Swapping side chains on a nanobody against L-serine deaminase

The binder, a nanobody, covers a patch of helices and loops on L-serine deaminase from Eubacteriales, a surface mixing charged and nonpolar side chains. Every structure and outcome here is computed, a presumably reasonable guess rather than a measurement.

Target: MAAKNLSVFDAIGPRMVGPSSSHTAGAARIALVGRKIVKGRIKEVQFFLHGSFSKTYKGHGTDRALLGGILGYSTEDPRIVDAYAKAKEEGISYSFIPTDLGDDYHPNTVKMLITNEAGVQVEVIGESIGGGSINIVQLNGLRVEFTGEFYTLIVKQRDVPGVAAHITQCIASEEINVAFMRIYREEKGNVAYTVIEADEEISASAVEKIKEKRDLIKDAFIVSLR

Starting nanobody: QVQLQESGGGLVQPGGSLRLSCAASGSSISTKVLGWYRQAPGKQRELVAAINSNGNTAYADSVKGRFTISRDNAKNTVYLQMNSLKPEDTAVYYCTALDIPTNKLYWGQGTQVTVSS

In silico complex, binder last:
Amino acid sequence: MAAKNLSVFDAIGPRMVGPSSSHTAGAARIALVGRKIVKGRIKEVQFFLHGSFSKTYKGHGTDRALLGGILGYSTEDPRIVDAYAKAKEEGISYSFIPTDLGDDYHPNTVKMLITNEAGVQVEVIGESIGGGSINIVQLNGLRVEFTGEFYTLIVKQRDVPGVAAHITQCIASEEINVAFMRIYREEKGNVAYTVIEADEEISASAVEKIKEKRDLIKDAFIVSLR
Amino acid sequence: QVQLQESGGGLVQPGGSLRLSCAASGSSISTKVLGWYRQAPGKQRELVAAINSNGNTAYADSVKGRFTISRDNAKNTVYLQMNSLKPEDTAVYYCTALDIPTNKLYWGQGTQVTVSS
Repeated sequence: MAAKNLSVFDAIGPRMVGPSSSHTAGAARIALVGRKIVKGRIKEVQFFLHGSFSKTYKGHGTDRALLGGILGYSTEDPRIVDAYAKAKEEGISYSFIPTDLGDDYHPNTVKMLITNEAGVQVEVIGESIGGGSINIVQLNGLRVEFTGEFYTLIVKQRDVPGVAAHITQCIASEEINVAFMRIYREEKGNVAYTVIEADEEISASAVEKIKEKRDLIKDAFIVSLR
Repeated sequence: QVQLQESGGGLVQPGGSLRLSCAASGSSISTKVLGWYRQAPGKQRELVAAINSNGNTAYADSVKGRFTISRDNAKNTVYLQMNSLKPEDTAVYYCTALDIPTNKLYWGQGTQVTVSS
């Protein structure tokens, strides 16, 4: 996404950029998505800060916002004031590492490597694109695109025929209305991610039905900022 | 630079009420996240209540339902209404203001609250 392609609606709002929304609310939302993806109790997180984030994070409170999101604070949660002390209390190791991810990434981009107590690691790259809006652009090395504004079903699967039909049948049987569905494939691997964004909550029953085909489905879970 | 001055502390009986005030000078609090911390003897400082610029609040579990944080941006002041006070609430109470764009956390000097019969 090019930063210069902002819509006129992004420019017209009565408070187009608040002191907490474009540099803190977005960062917190990216981290909240990462927390929801890794699941369980987080033990360690490395934040690789790109572009504007790498140059300004201390002075804009981006580091506090990212840590708040890892702690599970919503973007409107005033407990962000206590993020550093709370992370120490919960035994969460964290670091902020200025980095260069290349010219294809938004200036307000962070890569997160998140490890839970079970040793599960997830790598997430997110962009804060203005007004508190975010875009998740990479998941475990694979380019994706979703915002967290929808109820978002993420399915890790084998890249073979019939898997998409299985997933959609499970969703349809639950009478869930889908807004977007995309399939993201590894270059040469046998792994793909299906990302489904819906306006309606996706039931745990639908997720379990998807996972019943254990030889095809490696994982399935729901992420939502709602 | 923001300077914070607490007032309203004192001695009160269990079940009583106090209202803490924190007057800010030097700059406006209107865009800041405001908070009250407390520190009891021999204990770590803990967040008691916080309120953001949009009026969203959060409270420590130990004070929920008894304490109310509020802000008056026109008077550049934050308040903590403390009801149904318990001896466990005895502490020095500190006002805070977080300036998110600069990531600076400002602290007051503290005011003593003592709950004792």

Numbering runs sequentially along each chain, and all swaps are in the binder. Each trial is compared with the reference, the best design so far.

Trial 1. Q: What follows from N to G at position 52 in CDR2 and P to H at position 101 in CDR3? A: Predicted binding is reduced. N52 hydrogen-bonds to the backbone of target E76, and P101 rests on target P19. The variant sits differently, with G52 grazing target P98 and T99, and H101 grazing target L101 and K111. Glycine has no side chain to make that bond, though either swap could be responsible.

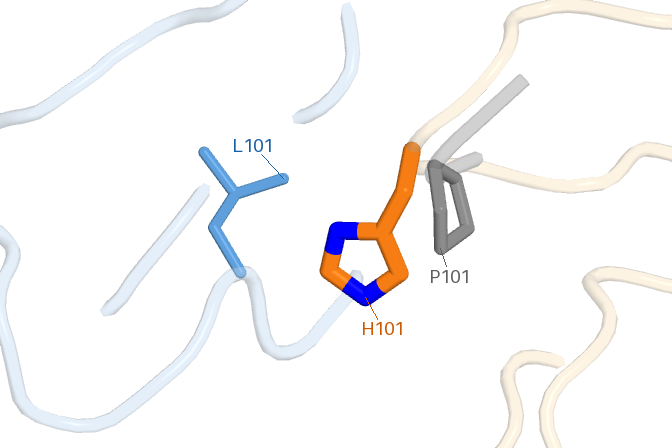
P to H at position 101 near target L101, overlaid on the new pose, with the old side chain gray, the new orange and the target blue. Dashes in these pictures mark polar contacts in a single prediction; the text follows the consensus of the predictions, so the two can differ.

Trial 2. Q: How about V to I at position 33 in CDR1 and N to I at position 56 in CDR2? A: Predicted binding is improved, and both swaps enter the reference. I33 keeps valine's contact with target P78. N56 only brushes target E76 and P78, whereas I56 lies against E76. Extra nonpolar surface plausibly fits this loop more snugly, but the credit cannot be divided.

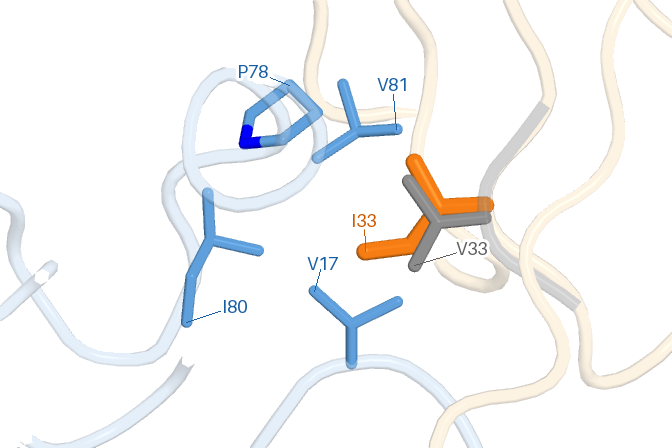
V to I at position 33, with target P78, I80 and V81.

Trial 3. Q: What happens with N to F at position 52 and A to P at position 58, both in CDR2? A: Predicted binding is greatly reduced, and no reliable pose emerges. Phenylalanine cannot reproduce the bond from N52 to target E76. A58 sits against target P78 and R79, where proline might distort the binder's strand.

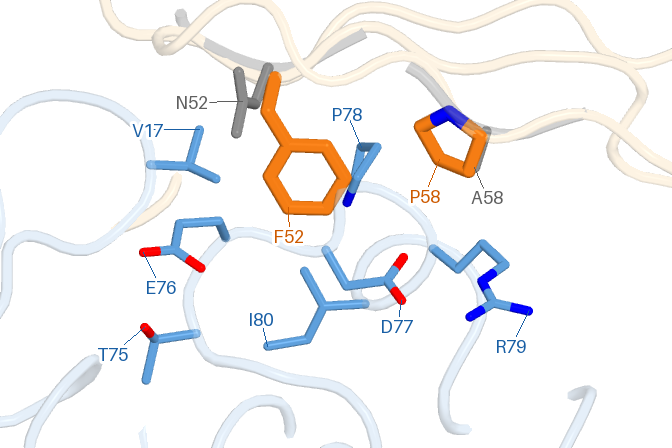
The swaps at positions 52 and 58, placed on the reference pose near target E76, P78 and R79.

Trial 4. Q: Suppose we make I to N at position 56 and P to D at position 101? A: This pair reduces predicted binding. Position 56 goes from leaning on target E76 to skimming it. Like the proline, D101 only grazes target G59 and H60, now also G18 and P19, so its charge finds no firm partner.

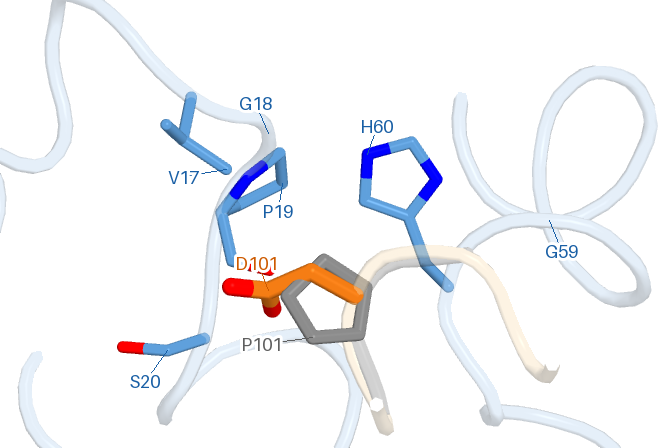
P to D at position 101, overlaid on the new pose near target P19, G59 and H60.

Trial 5. Q: And I to R at position 33 with A to P at position 58? A: Predicted binding is sharply reduced, leaving the binder's placement uncertain. Both original residues touch target P78, whose nonpolar ring may suit a long, charged arginine poorly. Proline 58 recurs from trial 3, making it suspect, but it is never tested alone.

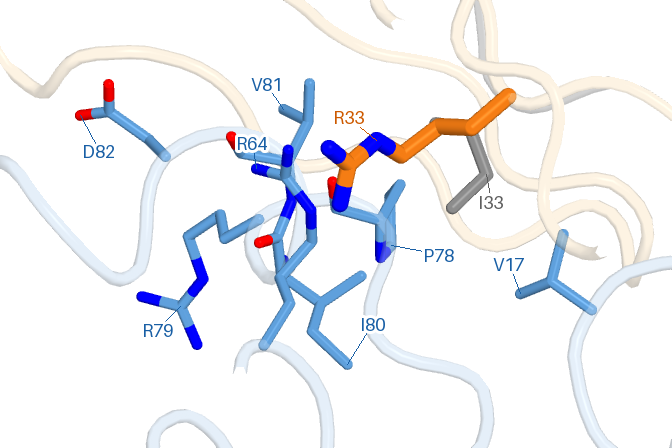
I to R at position 33, placed on the reference pose near target P78 and V81.

Trial 6. Q: What do I to T at position 100 and P to E at position 101 do to CDR3? A: They reduce predicted binding, and the pose moves. I100 lightly touches target T24, H60 and G61, while T100 brushes target D82 and K86 instead. E101 holds no lasting contact. The old contacts are light, so proline's rigidity may matter by shaping the loop.

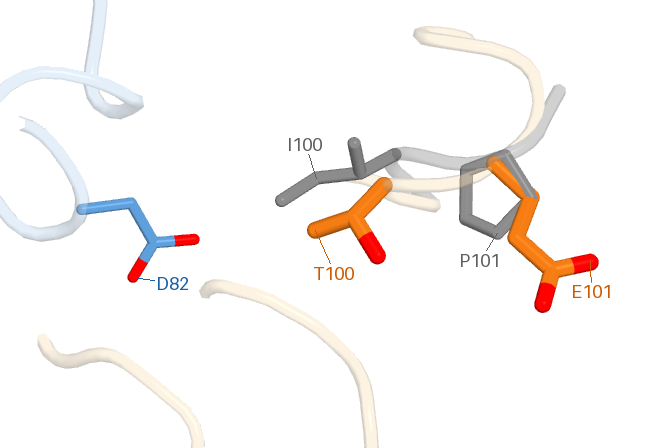
The swaps at positions 100 and 101, overlaid on the new pose near target D82.

Trial 7. Q: What comes of I to Y at position 51 in CDR2 and L to F at position 98 in CDR3? A: Predicted binding is essentially unchanged, so the reference stays. Either residue at 51 just skims target P78, and F98 covers target R64 and V81 as leucine does. Elsewhere, gains and losses seem to cancel: binder I33 reaches V81, for example, while binder L47 and L105 leave it.

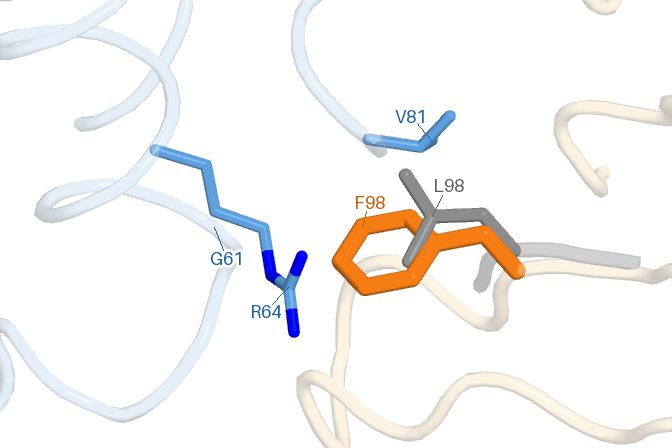
L to F at position 98, with target G61, R64 and V81.

Trial 8. Q: What if I to N at position 56 accompanies I to T at position 100? A: Predicted binding is reduced by a wide margin, with a shifted pose. N56 trades packing on target E76 for a hydrogen bond to its backbone, and T100 still grazes target T24 and H60. These contacts hardly explain so large a drop, though both swaps remove nonpolar bulk.

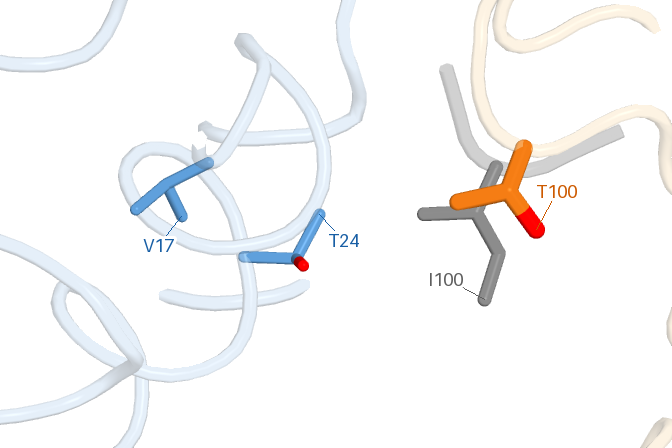
I to T at position 100, with target V17 and T24.

Trial 9. Q: How does CDR3 take N to M at position 103 and L to Q at position 105? A: Predicted binding is improved, and both swaps are carried forward. N103 hydrogen-bonds to target D63, R64 and the K58 backbone. In a shifted pose, M103 instead nestles among target T24, G61, R64, A65, T75 and I80, suggesting a pocket suited to a flexible, nonpolar chain. Position 105 exchanges packing on target V81 for a hydrogen bond to R64, and binder Y37 gains one to the V81 backbone. Neither swap is isolated.

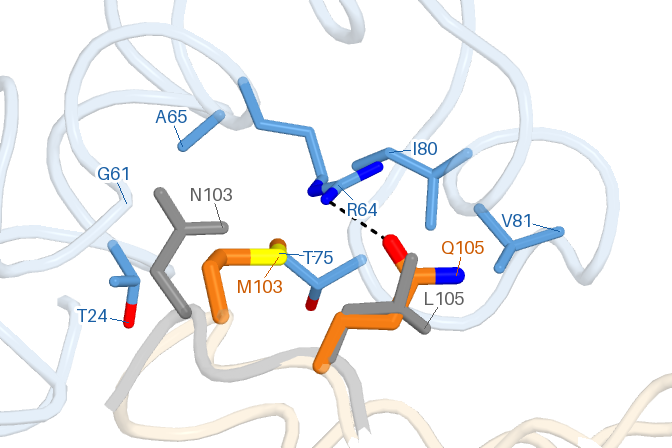
The swaps at positions 103 and 105, overlaid on the new pose near target T24, R64, I80 and V81.

Trial 10. Q: What about I to Y at position 51 and T to I at position 57, both in CDR2? A: Here predicted binding is reduced. Both positions merely brush target P78 before and after, so the contacts offer no explanation.

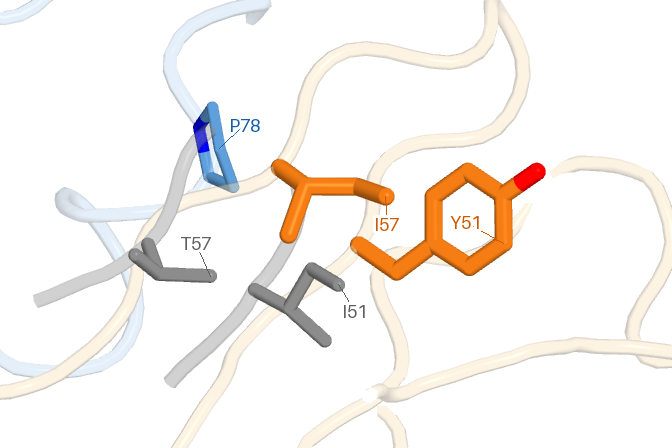
The swaps at positions 51 and 57, with target P78.

Trial 11. Q: Where do N to Q at position 52 and T to A at position 96 in CDR3 lead? A: To greatly reduced predicted binding, without a trustworthy pose. N52 now lies on target P78 besides bonding to the E76 backbone, while T96 only grazes target V81. Glutamine keeps the amide but lengthens it, so reach may matter, although the alanine could also be at fault.

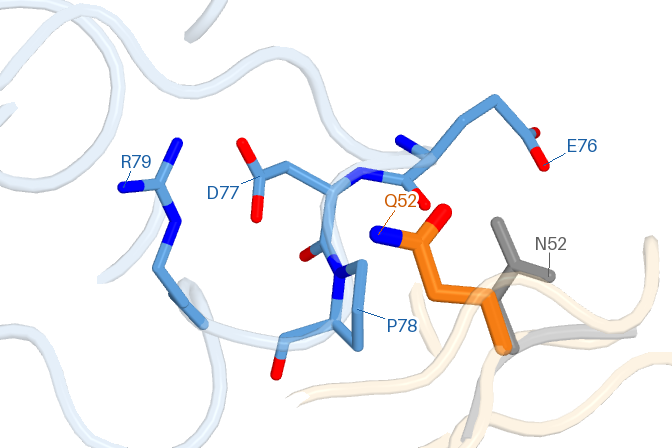
N to Q at position 52, placed on the reference pose near target E76 and P78.

Trial 12. Q: What results from N to Y at position 54 in CDR2 and L to H at position 98? A: Predicted binding is reduced. Y54 presses on target E76, which asparagine only skims. H98 keeps target V81 and hydrogen-bonds to target R64 instead of packing against it. However, binder Q105 loses its own bond to R64, and Y37 its bond to V81, so the new contacts may displace more useful ones.

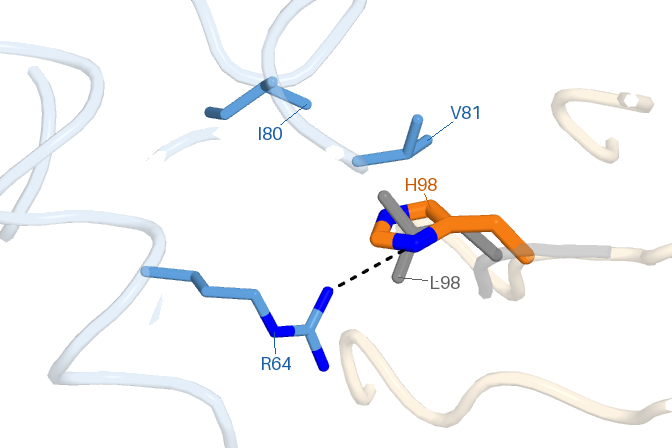
L to H at position 98, with target R64, I80 and V81.

Trial 13. Q: How do A to M at position 50 in CDR2 and I to L at position 100 fare? A: Predicted binding is heavily reduced, and no dependable pose remains. A50 lies against target P78, perhaps leaving no room for methionine. I100 bonds to target T24 through its backbone, which leucine's different branching might reposition.

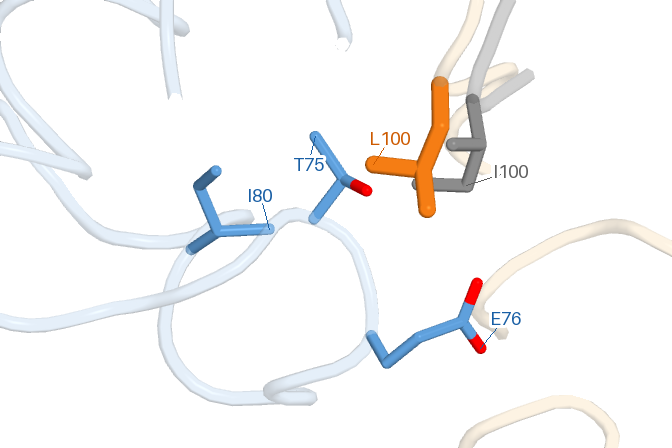
I to L at position 100, placed on the reference pose near target T75, E76 and I80.

Trial 14. Q: What is the effect of I to S at position 51 and T to R at position 96? A: Predicted binding is much reduced, with no clear placement. I51 and T96 only brush target P78 and V81 respectively, which explains little. Serine might weaken the nanobody's core, or arginine might be repelled by target R64.

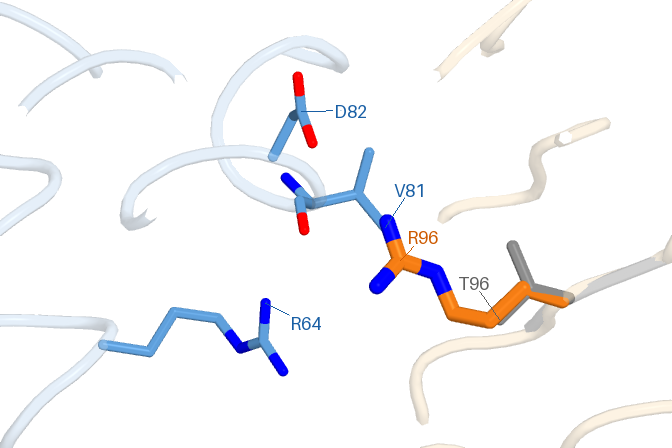
T to R at position 96, placed on the reference pose near target R64, V81 and D82.

The best design overall comes from trial 9, carrying I33, I56, M103 and Q105. Its modelled interface is confident, and its predicted binding is improved over the start.

Final nanobody: QVQLQESGGGLVQPGGSLRLSCAASGSSISTKILGWYRQAPGKQRELVAAINSNGITAYADSVKGRFTISRDNAKNTVYLQMNSLKPEDTAVYYCTALDIPTMKQYWGQGTQVTVSS

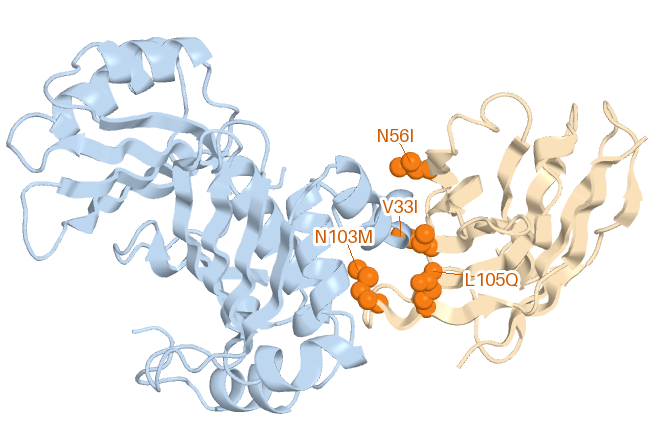
The final complex, target pale blue and binder pale orange, with side chains that differ from the start as orange spheres.

What does this target want? The predictions favor nonpolar cover for target P78 from binder I33, I56 and small A50, with A58 against target R79 and a short amide, N52, reaching the target E76 backbone. Framework Y37 and L47 hold target V81 and D82. In CDR3, they favor nonpolar L98 over target R64 and V81, flexible M103 in the pocket beside target I80, and polar Q105 bonding to R64, while the backbones of I100 and P101 meet target T24.

They disfavor replacing binder N52, I100 or P101, proline at 58, bulk at 50, and arginine at 33 or 96. Because every swap comes paired, these preferences remain inferences.